Client: An arginine stands beside a hydrophobic patch on my target, a Tlde1 domain-containing protein from Hyphomicrobiales.

The target sequence is: MAETRTALYDISARTVYMPDGTRLEAHSGLGELMDDPTQIHVHDRGATPPQIYELSKREKPFHGVEALRMKPVGQGDLFGRSGLLTHSYLMGPKGDSNGCVSFKDYTTFLQAYKAGAVKRLIVVPSLADPTVMVAQKT

My starting nanobody is: QVQLQESGGGLVQAGGSLRLSCAGSGRTDDLLLMAWFRQAPGKEREFVSSIVWDGDLTVYRDSVKGRFTIARDNAANAVYLQMNSLKPEDTAVYYCAALWINPYKYYWGQGTQVTVSS

Structure prediction before any mutation:
């Protein structure tokens, strides 16, 4: 079976890990909820729901920039979110978003996608801290 | 239902090598990745390396990058950690972990001791 080309977004680390070992700064969520994996459940303001996403090209630009659709393919809870994208910073210099994955250097990520080096994005709350709970009640 | 068993730990001199193995059982349809963590006495458990279960992505803690290599064998339901150029500060109990998306949860092995003497 051919290997699936996958990048991994660690929300708490604000990092997308690329297959070639490159690390790209990325963010999701709005304001005080940005990069906070404990607040993923907050609709339209929380970070990207942890999940396996297949990437596909969006036919039309998103707010004047190229973007990739994030199609969920795993069983994880999406907290009612749909229409998630990867894109460059659109909502200010800190990379705020309504849950899309917003890249400081999106050109590098997009070029990797176009070259076939990345087809999937896995989103996790935190690799380094296994005690971080996904937006759960106590 | 998910069980992980580490092996391959031991005592080794600085500069030496060890290969850890972790065998798992259970279903893999929601398995995101396998990982190694370690815990030295008096310290918190810390991330060492991970590998995406159905892909080619690896992540390493900076202090082991270039010295440790993680690998997987999906047919054997196993993950390995090749540890080269070992240092005394690598001394710890090493834990295998599997991260699932539904429910979102780490499952842990029982740990294997690695001791690096000078």
């Amino acid at each position: 079976m051919a290997e699936t080309r996958t990048a991994l977004y660690d929300i708490s680390a604000r990092t997308v890990y690329m297959p070639d070992g490159t690390r790209l700064e990325a963010h999701s969520g709005l304001g005080e909820l940005m990069d906070d994996p404990t607040q993923i459940h907050v609709h339209d303001r929380g970070a990207t729901p942890p999940q396996i996403y297949e990437l596909s090209k969006r036919e039309k630009p998103f707010h004047g920039v190229e973007a990739l659709r994030m199609k969920p393919v795993g069983q994880g809870d999406l907290f009612g979110r749909s229409g998630l994208l990867t894109h460059s910073y659109l909502m200010g210099p800190k990379g705020d978003s309504n849950g899309c994955v917003s890249f400081k250097d999106y050109t590098t990520f997009l070029q990797a996608y176009k070259a076939g080096a990345v087809k999937r994005l896995i989103v996790v709350p935190s690799l380094a801290d296994p005690t971080v709970m996904v937006a759960q009640k106590t | 239902q998910v069980q992980l068993q580490e092996s391959g730990g031991g005592l080794v001199q600085a500069g030496g090598s060890l290969r850890l193995s972790c065998a798992g059982s259970g279903r893999t349809d929601d398995l995101l990745l396998m990982a190694w963590f370690r815990q030295a006495p008096g310290k918190e458990r810390e991330f060492v390396s991970s590998i995406v279960w159905d892909g080619d992505l690896t992540v390493y803690r900076d202090s082991v990058k270039g010295r440790f290599t993680i690998a997987r064998d999906n047919a054997a339901n196993a993950v390995y950690l090749q540890m080269n150029s070992l240092k005394p500060e690598d001394t710890a109990v090493y834990y295998c972990a599997a991260l699932w998306i539904n429910p979102y949860k780490y499952y842990w092995g029982q740990g294997t001791q690695v001791t690096v003497s000078s």

How do they meet?

Consultant: That arginine is the target's R120, paired with the binder's D54, numbering sequentially along each chain rather than by an antibody scheme. CDR1 and CDR2 cover the target's I52, I122 and L8, while CDR3 and the framework meet its loop from P125 to P130. All structures and effects on binding here are computed, not measured.

Client: Each step edits the best design so far, the reference. What does V52S/G55D/L57S do in CDR2?

Consultant: It ranks far worse, and no reliable pose emerges. V52 originally rests on the target's I122, and L57 on its A7, L8, Y17 and M18. Small, polar serines probably cover that surface poorly, though this step cannot separate the edits.

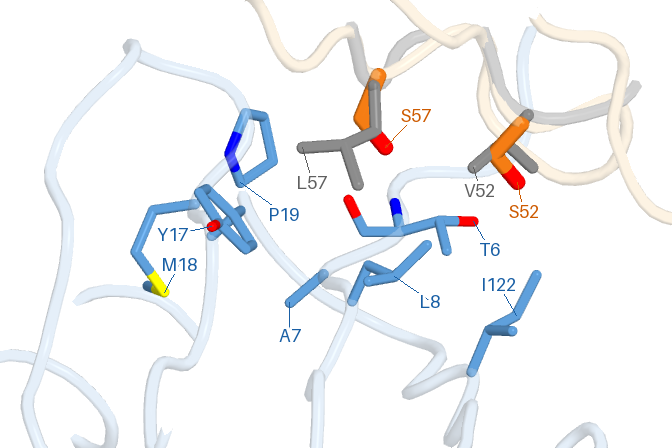
L57S and V52S laid onto the earlier pose near target L8, Y17 and I122, with old side chains gray, new ones orange and target residues blue. Throughout, dashed lines are the polar contacts of just the one model drawn; a bond that most other predictions lack is treated as absent in the text.

Client: And G55D alone?

Consultant: Predicted affinity rises, making this the reference. Glycine only grazes the target's E3 and T4, whereas aspartate packs against its T6 and hydrogen-bonds to it. That apparently outweighs losses elsewhere, including D54's backbone bond to the target's R120. It also points to the serines as the earlier problem.

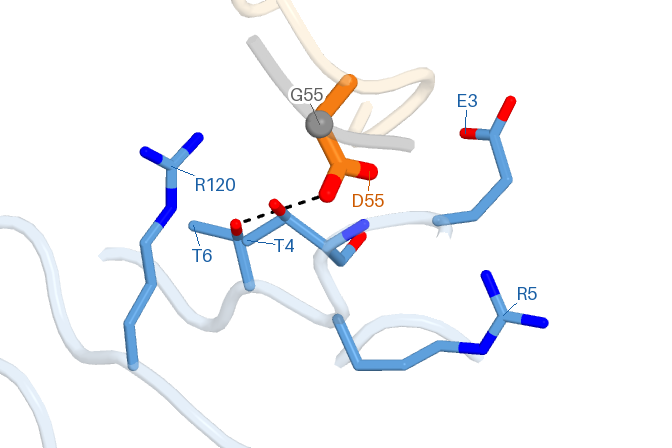
G55D with target T4, T6 and R120.

Client: What about S50V/D54N/P103L, spanning CDR2 and CDR3?

Consultant: The predicted effect is strongly negative. V50 gains packing on the target's L127, but neutral N54 loses the salt bridge to its R120, and L103 finds no stable partner. The missing charge is a plausible cause, though not isolated here.

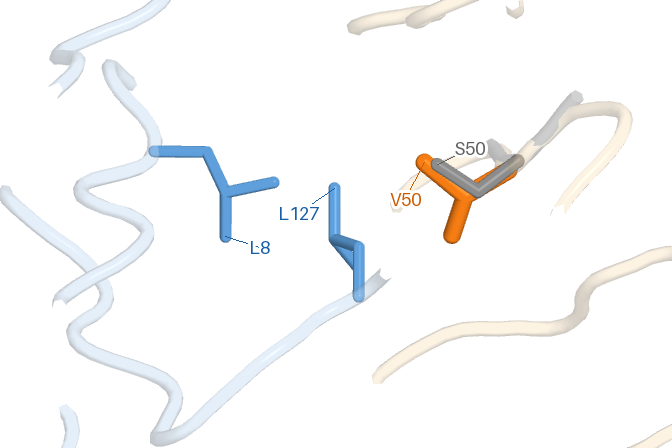
S50V with target L8 and L127.

Client: How does D54Y fare?

Consultant: It ranks worse. Tyrosine gives up the salt bridge to the target's R120, and its ring makes no lasting contact in exchange.

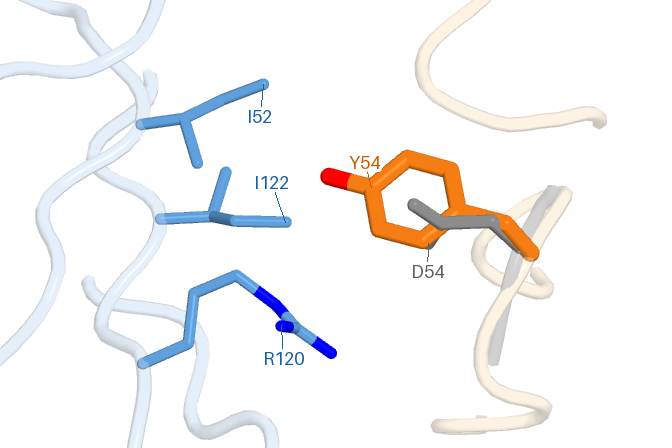
D54Y with target I52, R120 and I122.

Client: What about L33I in CDR1?

Consultant: The ranking is essentially unchanged, so the reference stands. Leucine skims the target's L8 and L127, and isoleucine skims those and V124. Such light contact may leave little to choose between the isomers.

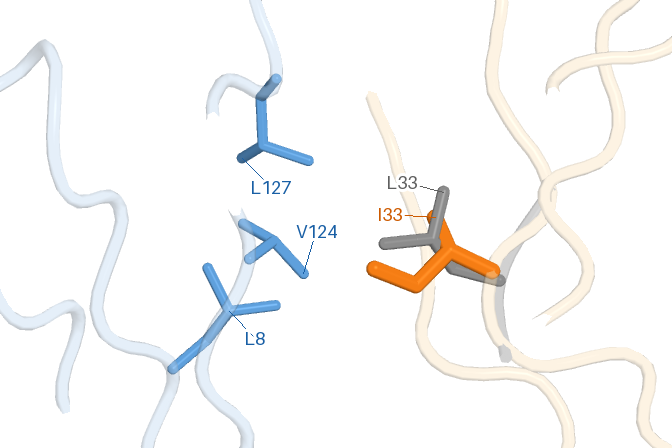
L33I with target L8, V124 and L127.

Client: And Y106T in CDR3?

Consultant: Predicted affinity holds level, and tyrosine stays. Threonine still packs on the target's P130 and adds a hydrogen bond to its backbone, while other contacts come and go. A large ring seems dispensable here.

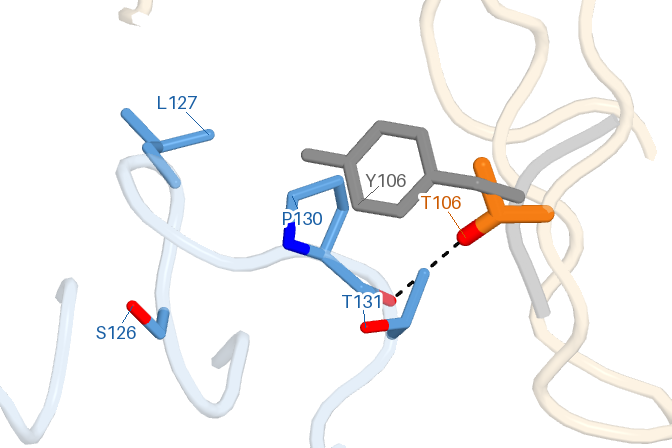
Y106T with target L127, P130 and T131.

Client: What does D54R do?

Consultant: Predicted affinity falls. Arginine replaces the partner of the target's R120 with a like charge and makes no steady contact. Asparagine, tyrosine and arginine all lose the same salt bridge, which suggests that the negative charge is what matters.

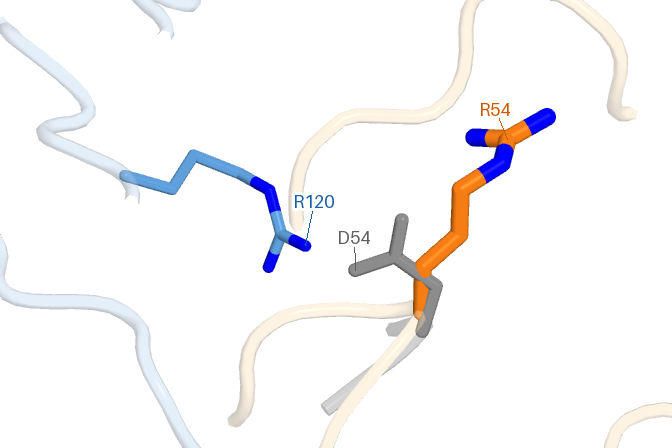
D54R with target R120.

Client: How about L32F/L57T/I101R, one edit in each CDR?

Consultant: It ranks far worse, with no trustworthy pose to inspect. In the reference, L32 lies on the target's I52 and I122, L57 on its T6, A7 and L8, and I101 on its Q51. Added bulk, a shorter side chain or a new charge could each disturb that packing, so the blame cannot be assigned.

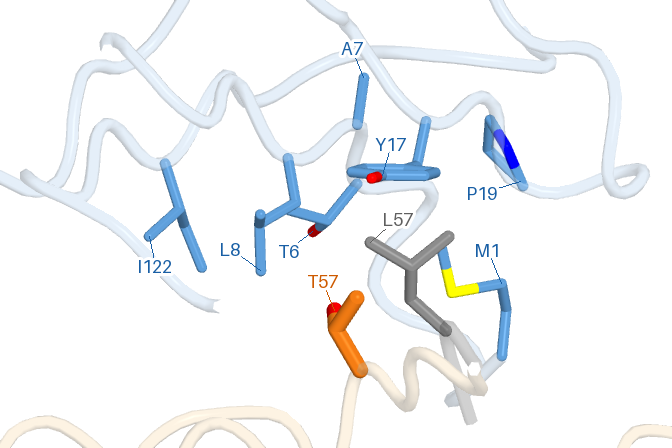
L57T with target T6, A7, L8 and Y17.

Client: And V59I in CDR2?

Consultant: The predicted effect is neutral, so valine remains. Isoleucine keeps the packing on the target's Y17 and L127 and also reaches its L8. There appears to be room for the extra carbon, but no reward.

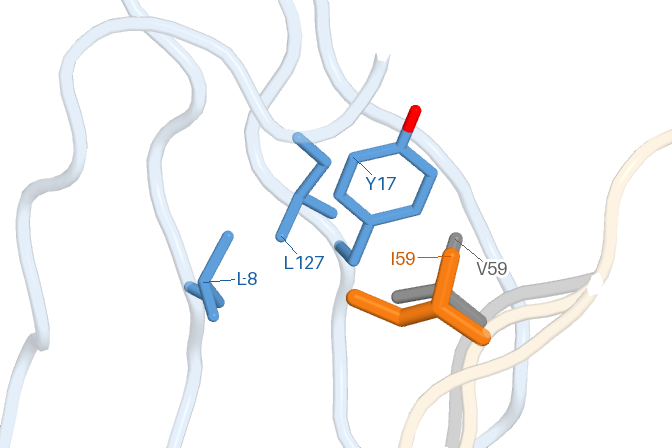
V59I with target L8, Y17 and L127.

Client: What about L99I in CDR3?

Consultant: It ranks about the same and is not kept. Leucine only brushes the target's V124, and isoleucine has no consistent contact, so there is probably little to lose.

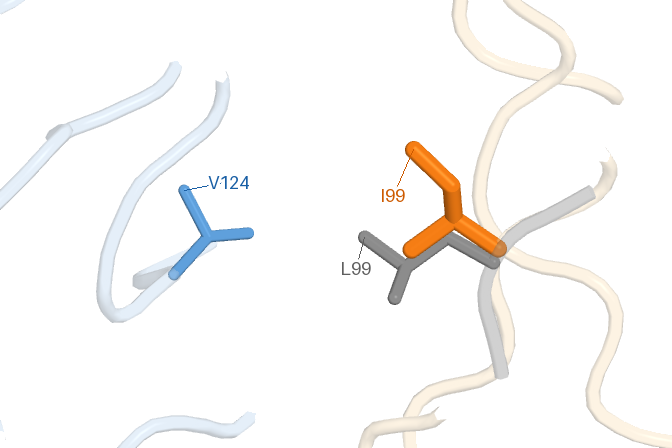
L99I with target V124.

Client: And P103Q, further along that loop?

Consultant: Predicted affinity hardly moves, and the reference is unchanged. Proline is in faint contact with the target's Q136, and glutamine settles on nothing. The loop seems not to depend on proline's rigidity.

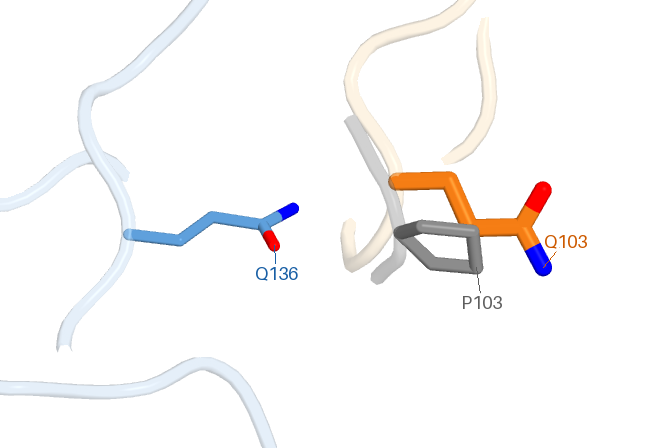
P103Q with target Q136.

Client: What happens with D56G/N102I/K105R, in CDR2 and CDR3?

Consultant: It ranks better, and all three edits enter the reference. N102 packs on the target's Q75, while I102 spreads over both Q75 and G76. G56 just reaches the target's T4, which the binder's L57 now packs against, and position 105 has no steady partner before or after. Broader nonpolar packing or a more flexible CDR2 turn could explain the gain, but no edit is tested alone.

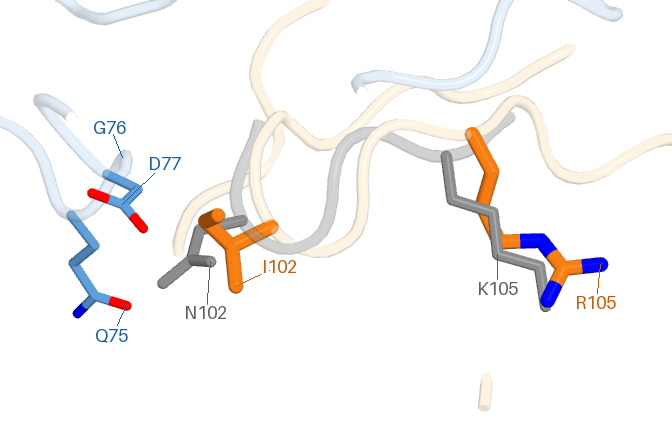
N102I and K105R with target Q75, G76 and D77.

Client: How does D55E compare?

Consultant: The ranking stays level, so aspartate is retained. In this reference, D55 hydrogen-bonds to the target's T4 and T6 and forms a salt bridge with its R120. The longer glutamate loses that bridge but still bonds to both threonines and adds bonds to the target's backbone at R5 and T6, perhaps an even trade.

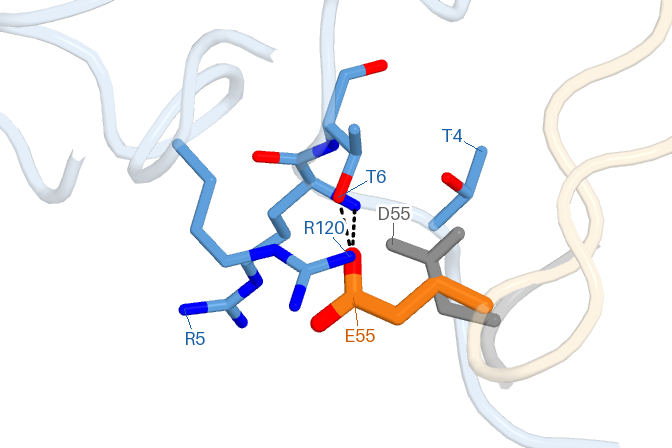
D55E with target T4, R5, T6 and R120.

Client: What about I102T/Y104E/Y106F, all in CDR3?

Consultant: Predicted affinity falls sharply. T102 nearly lets go of the target's Q75 and G76. E104 still meets the target's P125 but lacks tyrosine's hydrogen bond to the S126 backbone. F106 shifts from the target's P130 to M133 and loses the bond to its L127 backbone. The loop's hold seems to loosen in several places, with no single edit identifiable as the cause.

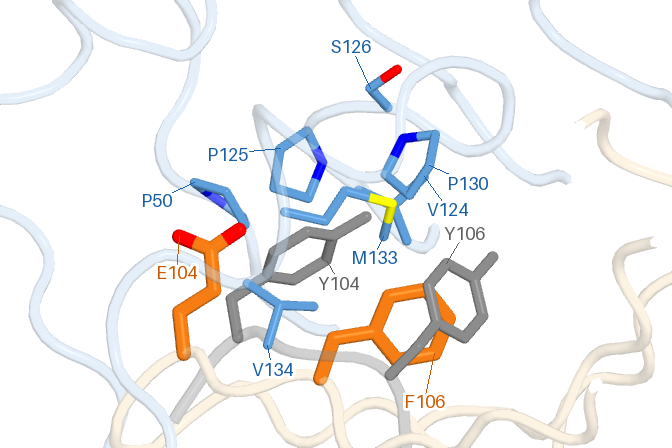
Y104E and Y106F with target P125, S126, P130 and M133.

Client: And D30I/T58E/Y104F, across the three CDRs?

Consultant: This ranks far worse. I30 cannot make aspartate's hydrogen bond to the target's Q75. F104 packs on the target's P50 and P125 but loses the bond to its S126 backbone, and position 58 has no stable contact either way. Losing those polar links may be the cost, although the edits remain entangled.

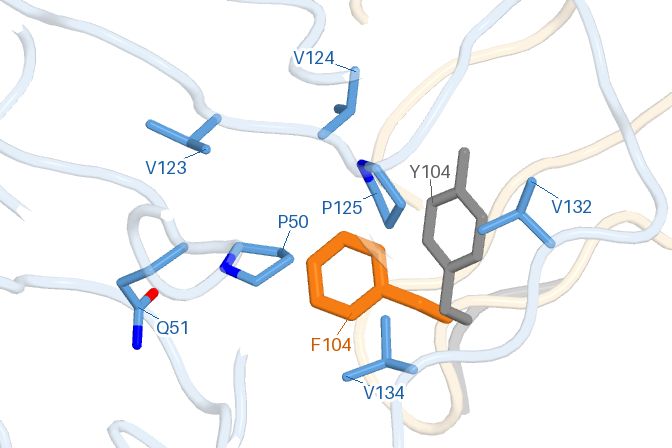
Y104F with target P50, Q51 and P125.

Client: What does S50Y/D55E/Y104F give?

Consultant: The predicted effect is heavily negative, and the pose is too uncertain to read. D55E is neutral alone, so suspicion falls on the others. S50 lies just within reach of the target's L127, where a tyrosine may not fit, and F104 again lacks the hydroxyl.

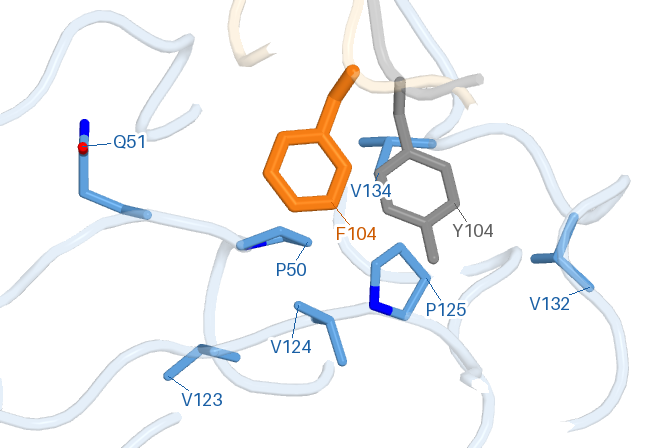
Y104F with target P50, V124 and P125.

Client: And L32M in CDR1?

Consultant: Predicted affinity falls. Methionine keeps the contact with the target's I122 but loses I52. The binder's I101 also leaves the target's Q51, and Y104 and Y106 lose their bonds to the target's backbone. Branched leucine may seat the binder more firmly than flexible methionine does.

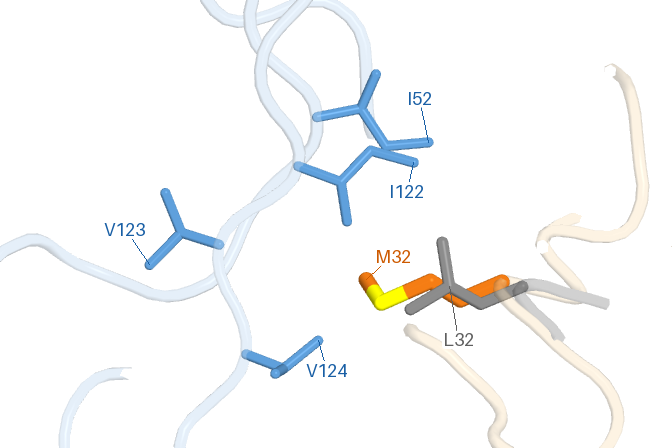
L32M with target I52 and I122.

Client: Which design is best overall?

Consultant: The one carrying G55D/D56G/N102I/K105R. It ranks far better than the start, and its interface is modelled with confidence.

Its sequence is: QVQLQESGGGLVQAGGSLRLSCAGSGRTDDLLLMAWFRQAPGKEREFVSSIVWDDGLTVYRDSVKGRFTIARDNAANAVYLQMNSLKPEDTAVYYCAALWIIPYRYYWGQGTQVTVSS

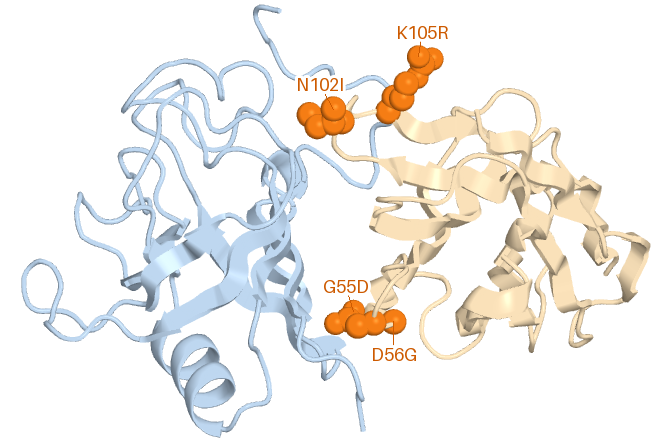
The final complex, with the target pale blue, the binder pale orange and side chains that differ from the start as orange spheres.

Client: So what does this target want from a binder?

Consultant: The predictions favor aspartate at binder position 54, facing the target's R120, an acidic residue at 55 to hydrogen-bond with its T4 and T6, and leucine at 32 to span its I52 and I122. Those preferences rest on single edits.

Combined edits suggest, less firmly, keeping V52 and L57 hydrophobic against the target's I122 and L8, I101 and I102 against its Q51 and Q75, and Y104 for both packing and hydrogen bonding along its P125 and S126. Framework contacts with the target's R23, L127 and P130 also persist, though their worth is untested.

Binder positions 33, 59, 99, 103 and 106 tolerate the single edits tried, without predicted gain. The predictions argue against removing or reversing the charge at 54 and against methionine at 32, and they suggest caution over enlarging S50, replacing Y104 or making the hydrophobic contacts polar.